The target is an archaeal holo-[acyl-carrier-protein] synthase, with this sequence: MITIGVDIESVTRFRNIPLNENKEFYERVFTQKEIAYCTSKASPAQHFASRFCAKEACVKALLQHDPTWKLDLKHIEVRNDKHGRPSIKVVENTDIELAISMSHSLDTAIATVLATRGKK

The starting binder is a nanobody of 120 residues: QVQLQESGGGSVQAGGSLRLSCVASGSTLTIYLMDWYRQAPGKQRELVAGISRGDTTAYGDFVKGRFTISRDNAKNTVYLQMDSLKPEDTAVYYCAAFIRPRGSPPGLYWGHGTQVTVSS

Backbone model:
Amino acid sequence: MITIGVDIESVTRFRNIPLNENKEFYERVFTQKEIAYCTSKASPAQHFASRFCAKEACVKALLQHDPTWKLDLKHIEVRNDKHGRPSIKVVENTDIELAISMSHSLDTAIATVLATRGKK
Amino acid sequence: QVQLQESGGGSVQAGGSLRLSCVASGSTLTIYLMDWYRQAPGKQRELVAGISRGDTTAYGDFVKGRFTISRDNAKNTVYLQMDSLKPEDTAVYYCAAFIRPRGSPPGLYWGHGTQVTVSS
Repeated sequence: MITIGVDIESVTRFRNIPLNENKEFYERVFTQKEIAYCTSKASPAQHFASRFCAKEACVKALLQHDPTWKLDLKHIEVRNDKHGRPSIKVVENTDIELAISMSHSLDTAIATVLATRGKK
Repeated sequence: QVQLQESGGGSVQAGGSLRLSCVASGSTLTIYLMDWYRQAPGKQRELVAGISRGDTTAYGDFVKGRFTISRDNAKNTVYLQMDSLKPEDTAVYYCAAFIRPRGSPPGLYWGHGTQVTVSS
């Protein structure tokens, strides 16, 4: 079974929650690897918004497989390979395969996640 | 419009207990995080306790098992049970939440605060 989640987010909302004033919020939502990646970029807010977008899309896709799952955004991690291609995973291993596509404009980020449950 | 309303503050003797409540009001909300912060005069605001949508909890180091955060999703309410209170717990306690209102991007919202006073 294949499920799909989509999410759209505002970059300005993340720009209005600066990391240096909201460290606990960021550490509750993003992994340390994600924080390090986003803060290394010229526009950290854009990258935080895109990752939040991806995580939320992922939650929506996963909950269609099992609505009883207790999913936190911190337990879903967006990574980039050496070519900058994004991938997404649940930090704790699952039998769910995930595919992601992401895009953004100046103030808007969008992400789509497909979730495929493997055979038992 | 999202509003956070704290209640349950007051005066208590050392060793006593208080239960704080925070209600998030507004049409159809997705609540990602609901947290309690405190600030004493002349001190920095600090995290007391927080709970995520997936029921992951966090506590400030000073809590040392004395406080318990919980929530009622049906009422959009978070509770802070504070036991074994000490004079150093005297502060204004603030509810803070990361919430997506229907039709809007998510944001960080703060309540007005409730005074907790612990006398020796």

Residues are numbered sequentially along each chain, not by an antibody scheme. All structures and binding outcomes here are computed predictions, and none has been measured.

The site combines helices, a strand and loops. Its nonpolar part includes the target's Ile17, Phe25, Phe52 and Leu73, which meet the binder's Tyr32 and Leu33 (CDR1) and Phe98, Pro106 and Leu108 (CDR3). Much of the rest is charged. The binder's Asp35 pairs with the target's Arg28, Arg53 with Glu56, Asp55 with Lys70, and Arg100 with Asp7 and Glu9. In CDR2, Ser52, Gly54 and Thr56 hydrogen-bond to the target's Asp72.

Each step makes substitutions in the current lead, the best design so far, and is judged against it.

## Step 1: Asp35Trp/Gly54Glu/Leu108Ile

With Asp35Trp/Gly54Glu/Leu108Ile applied, predicted binding to the target is greatly reduced. The variant has no reliable docked structure, so we can reason only from the old contacts. Tryptophan cannot replace the salt bridge from Asp35 to the target's Arg28. Glutamate brings a negative charge to where Gly54 binds the target's Asp72, and isoleucine reshapes the side chain that meets its Ile17. Any of these could contribute, and the starting design remains the lead.

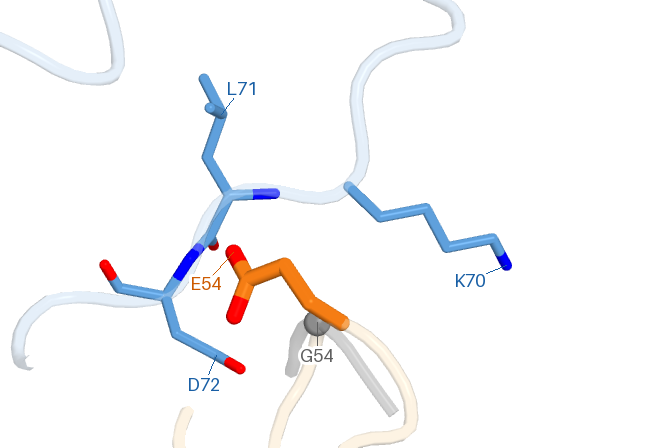
Gly54Glu, laid onto the earlier pose, near the target's Lys70, Leu71 and Asp72, with the old side chain in gray, the new one in orange and target residues in blue. Each close-up shows one of several predicted models, with close polar atoms joined by dashes; a bond that most other predictions lack is treated as absent in the text.

## Step 2: Gly50Gln

What Gly50Gln produces, where the target is concerned, is weaker predicted binding. Gly50, in CDR2, only grazes the target's Arg28, whereas glutamine lies against it. The binder's Arg53 and Arg100 gain hydrogen bonds, but its Ala58 loses Arg28 and its framework Leu47 loses the target's Glu24. The added side chain may crowd its neighbors out of their contacts. Glycine stays.

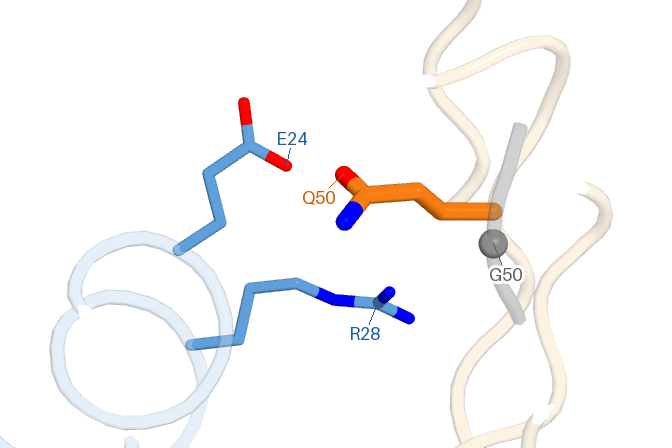
Gly50Gln beside the target's Glu24 and Arg28.

## Step 3: Asp35Glu/Gly54Asn/Arg100Leu

Asp35Glu/Gly54Asn/Arg100Leu appears, in the prediction, to impair binding severely. No dependable complex emerges. Glutamate keeps the charge that pairs with the target's Arg28 but lengthens its reach, asparagine adds bulk near the target's Asp72, and leucine cannot form the salt bridges to its Asp7 and Glu9. Their effects cannot be separated here, and all are dropped.

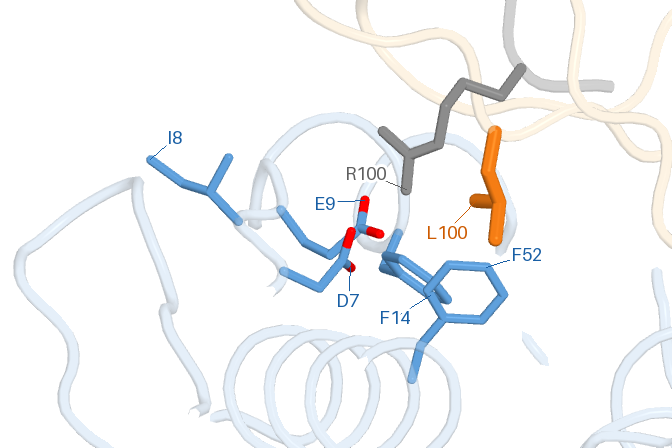
Arg100Leu, laid onto the earlier pose, with the target's Asp7, Ile8, Glu9, Phe14 and Phe52.

## Step 4: Leu33Gln

Against the target, Leu33Gln makes for a worse predicted binder. Leu33 rests against both the ring of the target's Phe25 and its Arg28. Glutamine keeps only the Arg28 contact, and the backbone hydrogen bond from the binder's Gly54 to Asp72 also disappears. A polar amide is probably a poor substitute for leucine on this partly nonpolar surface, and the lead is unchanged.

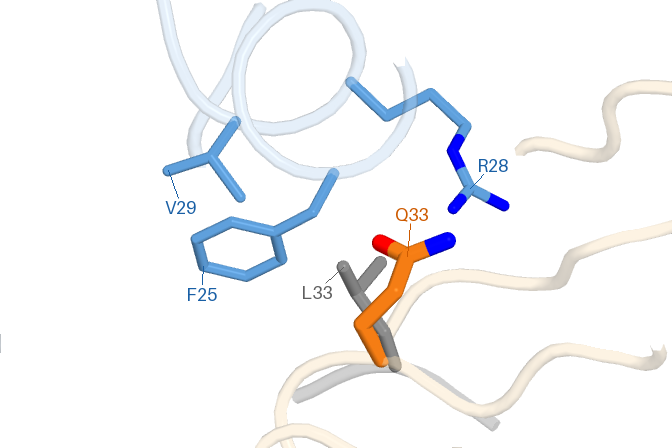
Leu33Gln with the target's Phe25, Arg28 and Val29.

## Step 5: Arg53Lys

With Arg53Lys applied, binding is expected to be reduced. Arg53 forms a salt bridge with the target's Glu56, while lysine finds no lasting partner. The binder settles differently, gaining contacts with the target's Arg13 and Arg28 as its Tyr32 loses the hydrogen bond to Glu56 and the contact with Leu73. Charge alone seems insufficient: arginine's longer reach and flat guanidinium group may be what secures the pair. Arginine is retained.

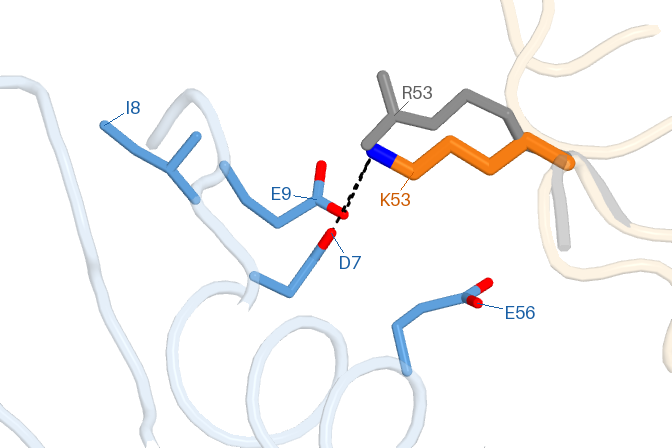
Arg53Lys, with the old binder laid onto the new pose, near the target's Asp7, Ile8, Glu9 and Glu56.

## Step 6: Gly50Lys/Gly54Met/Pro106Gly

What Gly50Lys/Gly54Met/Pro106Gly produces is far weaker predicted binding. The binder cannot be placed with any certainty. Lysine introduces a positive charge near the target's Arg28, methionine adds bulk by its Asp72, and glycine removes the proline ring that touches its Glu9 and Phe52. Each is a plausible cost, though none is isolated, and the variant is set aside.

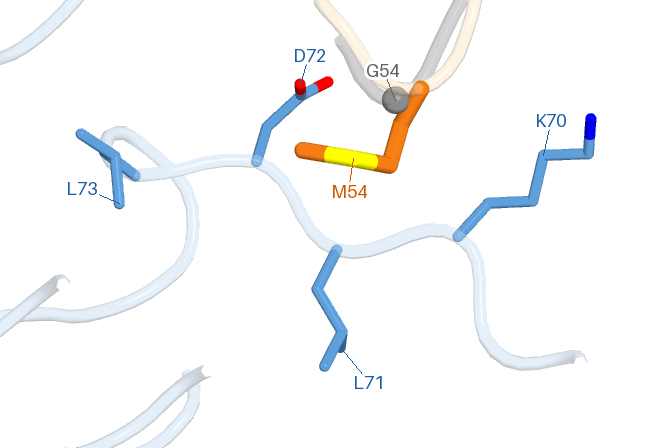
Gly54Met, laid onto the earlier pose, beside the target's Lys70, Leu71, Asp72 and Leu73.

## Step 7: Gly54Ser

Gly54Ser appears to impair modelled binding sharply. The backbone hydrogen bond to the target's Asp72 is lost, and serine bonds to Glu56 instead as the binder moves. Its Tyr32 leaves the target's Glu56 and Leu73 and meets Arg13.

Here position 54 changes alone, and even a small side chain is costly. The loop may need glycine's backbone freedom, or there may be no room beside Asp72. Either would fit steps 1, 3 and 6, which all replace this glycine. Gly54 stays.

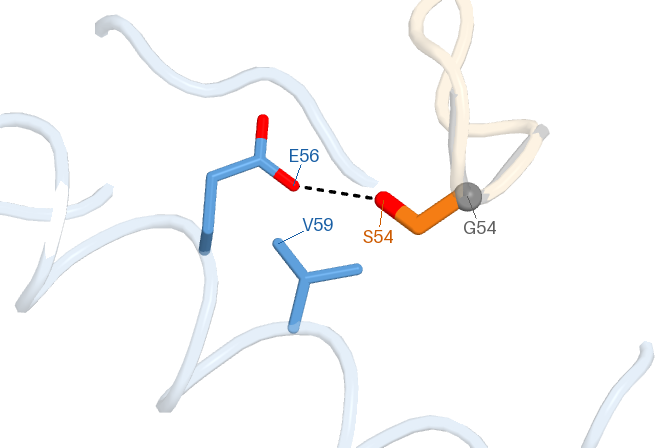
Gly54Ser, with the old binder laid onto the new pose, near the target's Glu56 and Val59.

## Step 8: Ala58Lys

Against the target, Ala58Lys makes for a better predicted binder. Ala58, in CDR2, offers only a methyl group to the target's Arg28. Lysine reaches the target's Glu24, on a helix, and forms a salt bridge. The gain probably comes from giving that carboxylate a charged partner without disturbing other contacts. This variant becomes the current lead.

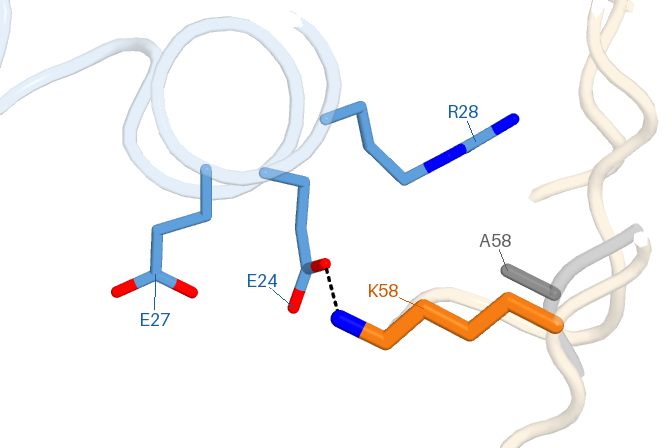
Ala58Lys with the target's Glu24, Glu27 and Arg28.

## Step 9: Leu108Tyr

With Leu108Tyr applied, predicted binding is reduced. In the current lead, Leu108 nestles against the target's Ile17 and Phe25, but tyrosine only brushes Phe25. The binder's Leu47 also loses Glu24, and its Pro106 loses a backbone hydrogen bond to Arg13. The larger, rigid ring apparently fits this patch less well, so leucine is kept.

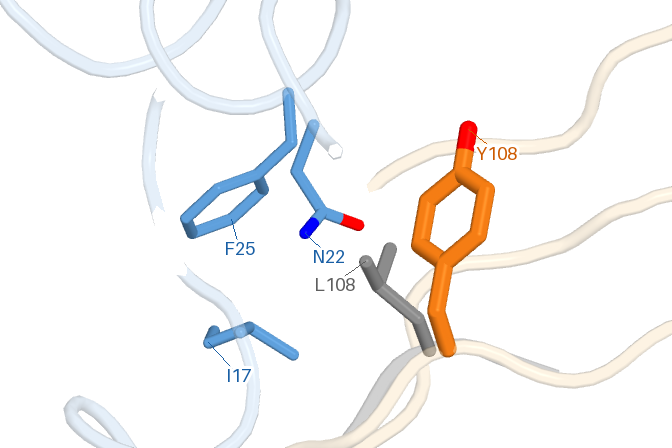
Leu108Tyr near the target's Ile17, Asn22 and Phe25.

## Step 10: Thr28Gly

What Thr28Gly produces is essentially unaltered predicted binding. Neither threonine nor glycine at this CDR1 position makes a persistent contact with the target, which is consistent with a side chain that contributes little to the interface. The substitution is not carried forward.

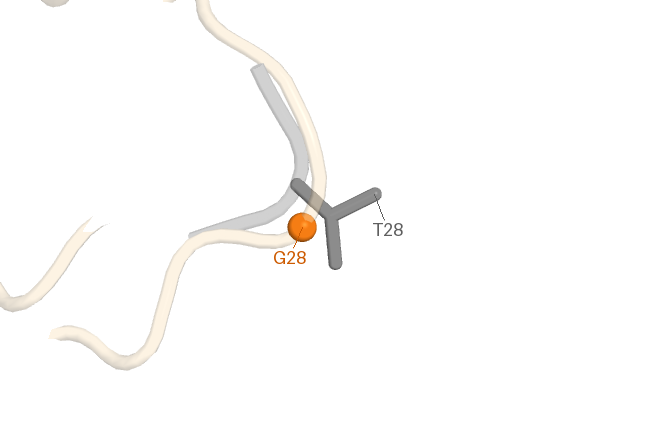
Thr28Gly, with no target residue close enough to be drawn.

## Step 11: Arg100Leu

Arg100Leu, on its own, appears to impair predicted binding. The salt bridges to the target's Asp7 and Glu9 vanish. In a rearranged complex, leucine lies against the target's Phe25 and Phe52 and bonds to Arg13 through its backbone, while the binder's Phe98 loses Phe52 and its Tyr32 loses Glu56. The new contacts seem not to repay the loss of charge pairing with the acidic strand. Arg100 stays.

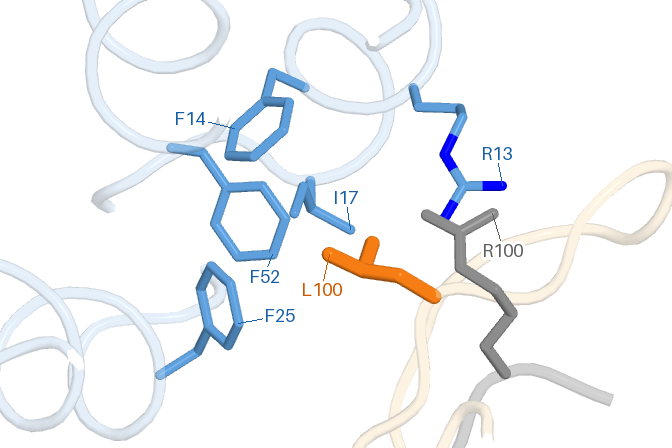
Arg100Leu, with the old binder laid onto the new pose, among the target's Arg13, Phe14, Ile17, Phe25 and Phe52.

## Step 12: Phe98Leu

Against the target, Phe98Leu makes for a binder predicted to be about unchanged. Phe98 sits against the target's Phe25 and Phe52, whereas leucine makes only light contact with these and Val29. The looser packing carries no clear penalty, which suggests that an aromatic ring is not essential here. With nothing gained, the lead keeps phenylalanine.

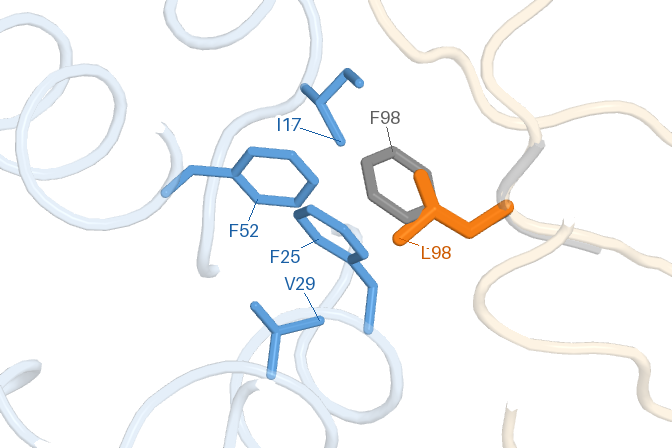
Phe98Leu with the target's Ile17, Phe25, Val29 and Phe52.

## Step 13: Phe98Lys

With Phe98Lys applied, binding is expected to be greatly reduced. No trustworthy binding arrangement is found. Lysine would bring a charge against the target's Phe25 and Phe52, where it would be costly to shield from water. Read with step 12, this suggests that position 98 needs nonpolar character more than a particular shape. The lead stands.

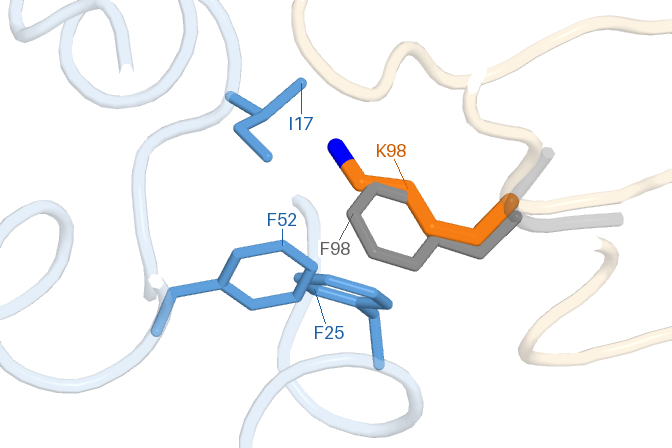
Phe98Lys with the target's Ile17, Phe25 and Phe52.

## Step 14: Gly54His

What Gly54His produces is much weaker predicted binding. Histidine gives up the backbone bond to the target's Asp72, hydrogen-bonds to Glu56 and leans on Val59, Lys60 and Leu63. As with serine, the binder is displaced and its Tyr32 leaves Glu56 and Leu73. A residue can thus gain contacts of its own while the design as a whole suffers. Glycine is again retained.

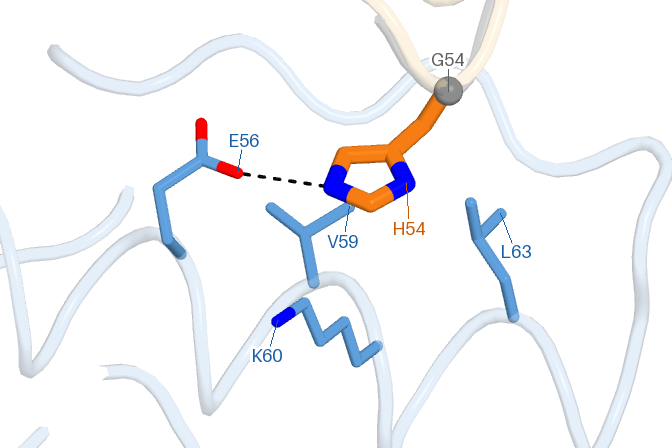
Gly54His, with the old binder laid onto the new pose, near the target's Glu56, Val59, Lys60 and Leu63.

## Step 15: Leu33Ser

Leu33Ser appears to impair computed binding markedly. In the current lead, Leu33 lies along the target's Arg28, which serine hardly reaches. A new salt bridge from the binder's Lys58 to the target's Glu27 does not make up the difference. Together with the glutamine result, this points to a need for both bulk and nonpolar surface at position 33, and leucine stays.

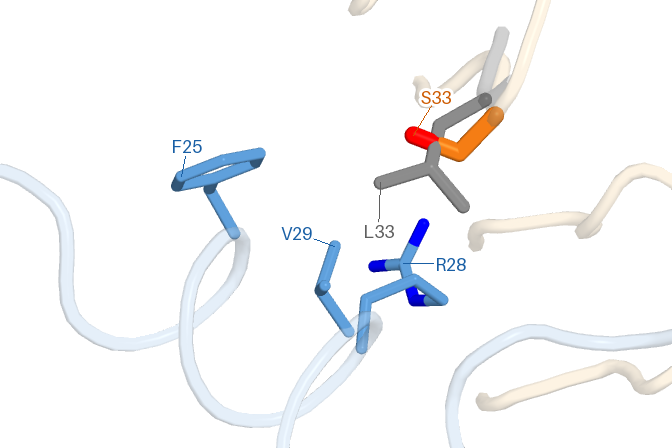
Leu33Ser beside the target's Phe25, Arg28 and Val29.

## Step 16: Pro106Trp

Against the target, Pro106Trp makes for a binder with much the same predicted strength. Pro106 touches the target's Phe52 and bonds to Arg13 through its backbone. Tryptophan keeps both, adds a hydrogen bond to Glu9 and spreads across Arg13, Phe14, Ile17 and Phe25. There is evidently room for a large ring, but the contacts do not explain why it brings no gain. It is not adopted.

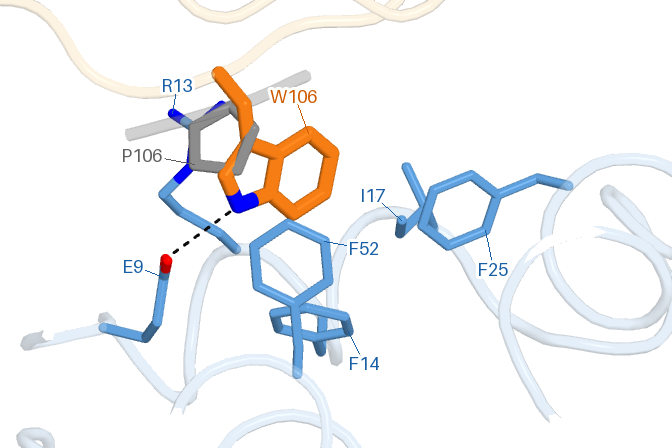
Pro106Trp among the target's Glu9, Arg13, Phe14, Ile17, Phe25 and Phe52.

## Step 17: Thr30Asn/Ser52Thr/Pro106Tyr

With Thr30Asn/Ser52Thr/Pro106Tyr applied, predicted binding is enhanced. Position 30 has no stable target contact before or after. Thr52 keeps serine's hydrogen bond to the target's Asp72 and adds packing against it. Tyr106 retains the Phe52 contact, trades the backbone bond to Arg13 for one to Glu9, and both touches and hydrogen-bonds to Glu56. A ring tipped with a hydroxyl suits such a mixed surface.

The binder's Tyr32 also rearranges, giving up packing with the target's Phe52 and Glu56 to meet Val29 and bond to the backbones of Arg28 and Leu73, while Leu33 loses Arg28. No single substitution can be credited, and all three enter the current lead.

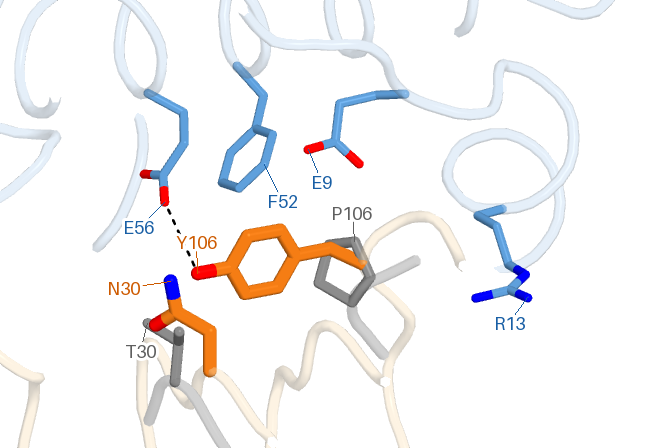
Pro106Tyr and Thr30Asn, with the target's Glu9, Arg13, Phe52 and Glu56.

## Step 18: Thr28Gly/Thr57Ile/Ser104Glu

What Thr28Gly/Thr57Ile/Ser104Glu produces is roughly unaltered predicted binding. Positions 28 and 57 remain without regular target partners. Ser104 only skims the target's Arg13, whereas glutamate forms a salt bridge with it, and the binder's Arg45 gains a hydrogen bond to the backbone of Glu21. The salt bridge may barely repay the cost of displacing water, or the other substitutions may offset it. None is kept.

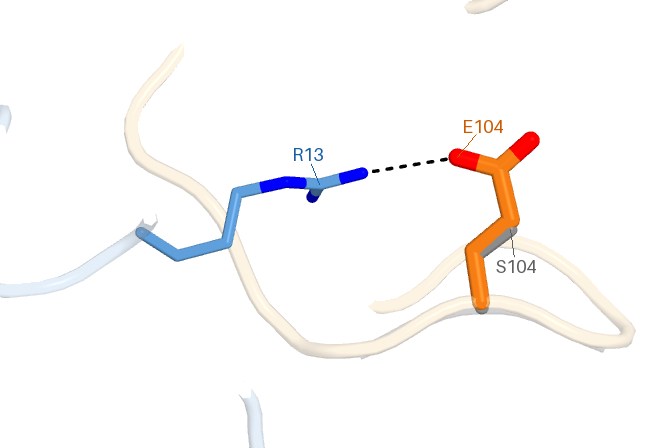
Ser104Glu beside the target's Arg13.

## Step 19: Pro105Tyr

Pro105Tyr appears to improve predicted binding to the target. Pro105, in CDR3, lies against the target's Glu9, Ser10 and Arg13, with a backbone hydrogen bond to Arg13. Tyrosine preserves all of this and extends to Ile8, while the binder's Ser104 gains a hydrogen bond to Arg13. The broad ring probably covers the strand more fully. This variant becomes the current lead.

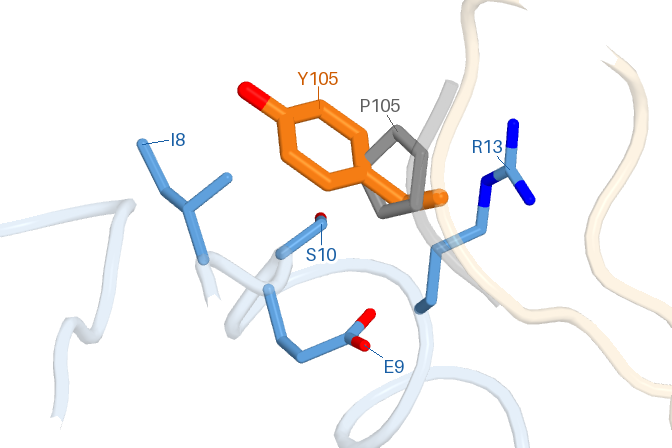
Pro105Tyr with the target's Ile8, Glu9, Ser10 and Arg13.

## The resulting design

The best design overall carries Thr30Asn/Ser52Thr/Ala58Lys/Pro105Tyr/Pro106Tyr. It is predicted to bind far better than the start, with a confidently modelled interface.

Its sequence is: QVQLQESGGGSVQAGGSLRLSCVASGSTLNIYLMDWYRQAPGKQRELVAGITRGDTTKYGDFVKGRFTISRDNAKNTVYLQMDSLKPEDTAVYYCAAFIRPRGSYYGLYWGHGTQVTVSS

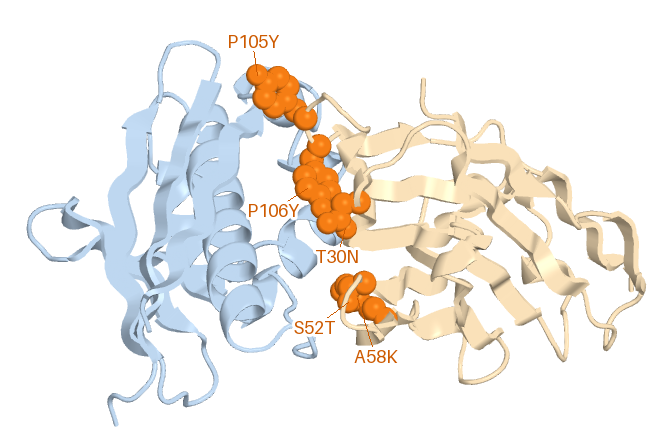
The whole final complex, with the target in pale blue, the binder in pale orange and the side chains that differ from the start as orange spheres.

## What the target wants from a binder

The predictions favor positive side chains that reach the target's acidic residues: the binder's Arg100 for Asp7 and Glu9, Arg53 for Glu56, and Lys58 for Glu24. The binder's Asp35 and Asp55 pair with the target's Arg28 and Lys70, although neither is tested alone. Around the target's Asp72, the favored arrangement is glycine at binder position 54, flanked by hydroxyl side chains at 52 and 56.

The target's Ile17, Phe25 and Phe52 are best met by nonpolar residues: leucine at binder positions 33 and 108, and phenylalanine or leucine at 98. Tyrosine is favored at 105, along the target's strand. Tyrosines at 32 and 106 combine packing with hydrogen bonds, though Tyr32 is never varied and Tyr106 is supported only in combination.

The predictions argue against replacing Gly54, enlarging Gly50, putting polar residues at 33 or a positive charge at 98, using tyrosine at 108, and giving up either Arg53 or Arg100. They favor new contacts that leave the binder seated as it was, since added contacts do not rescue any variant here that moves it.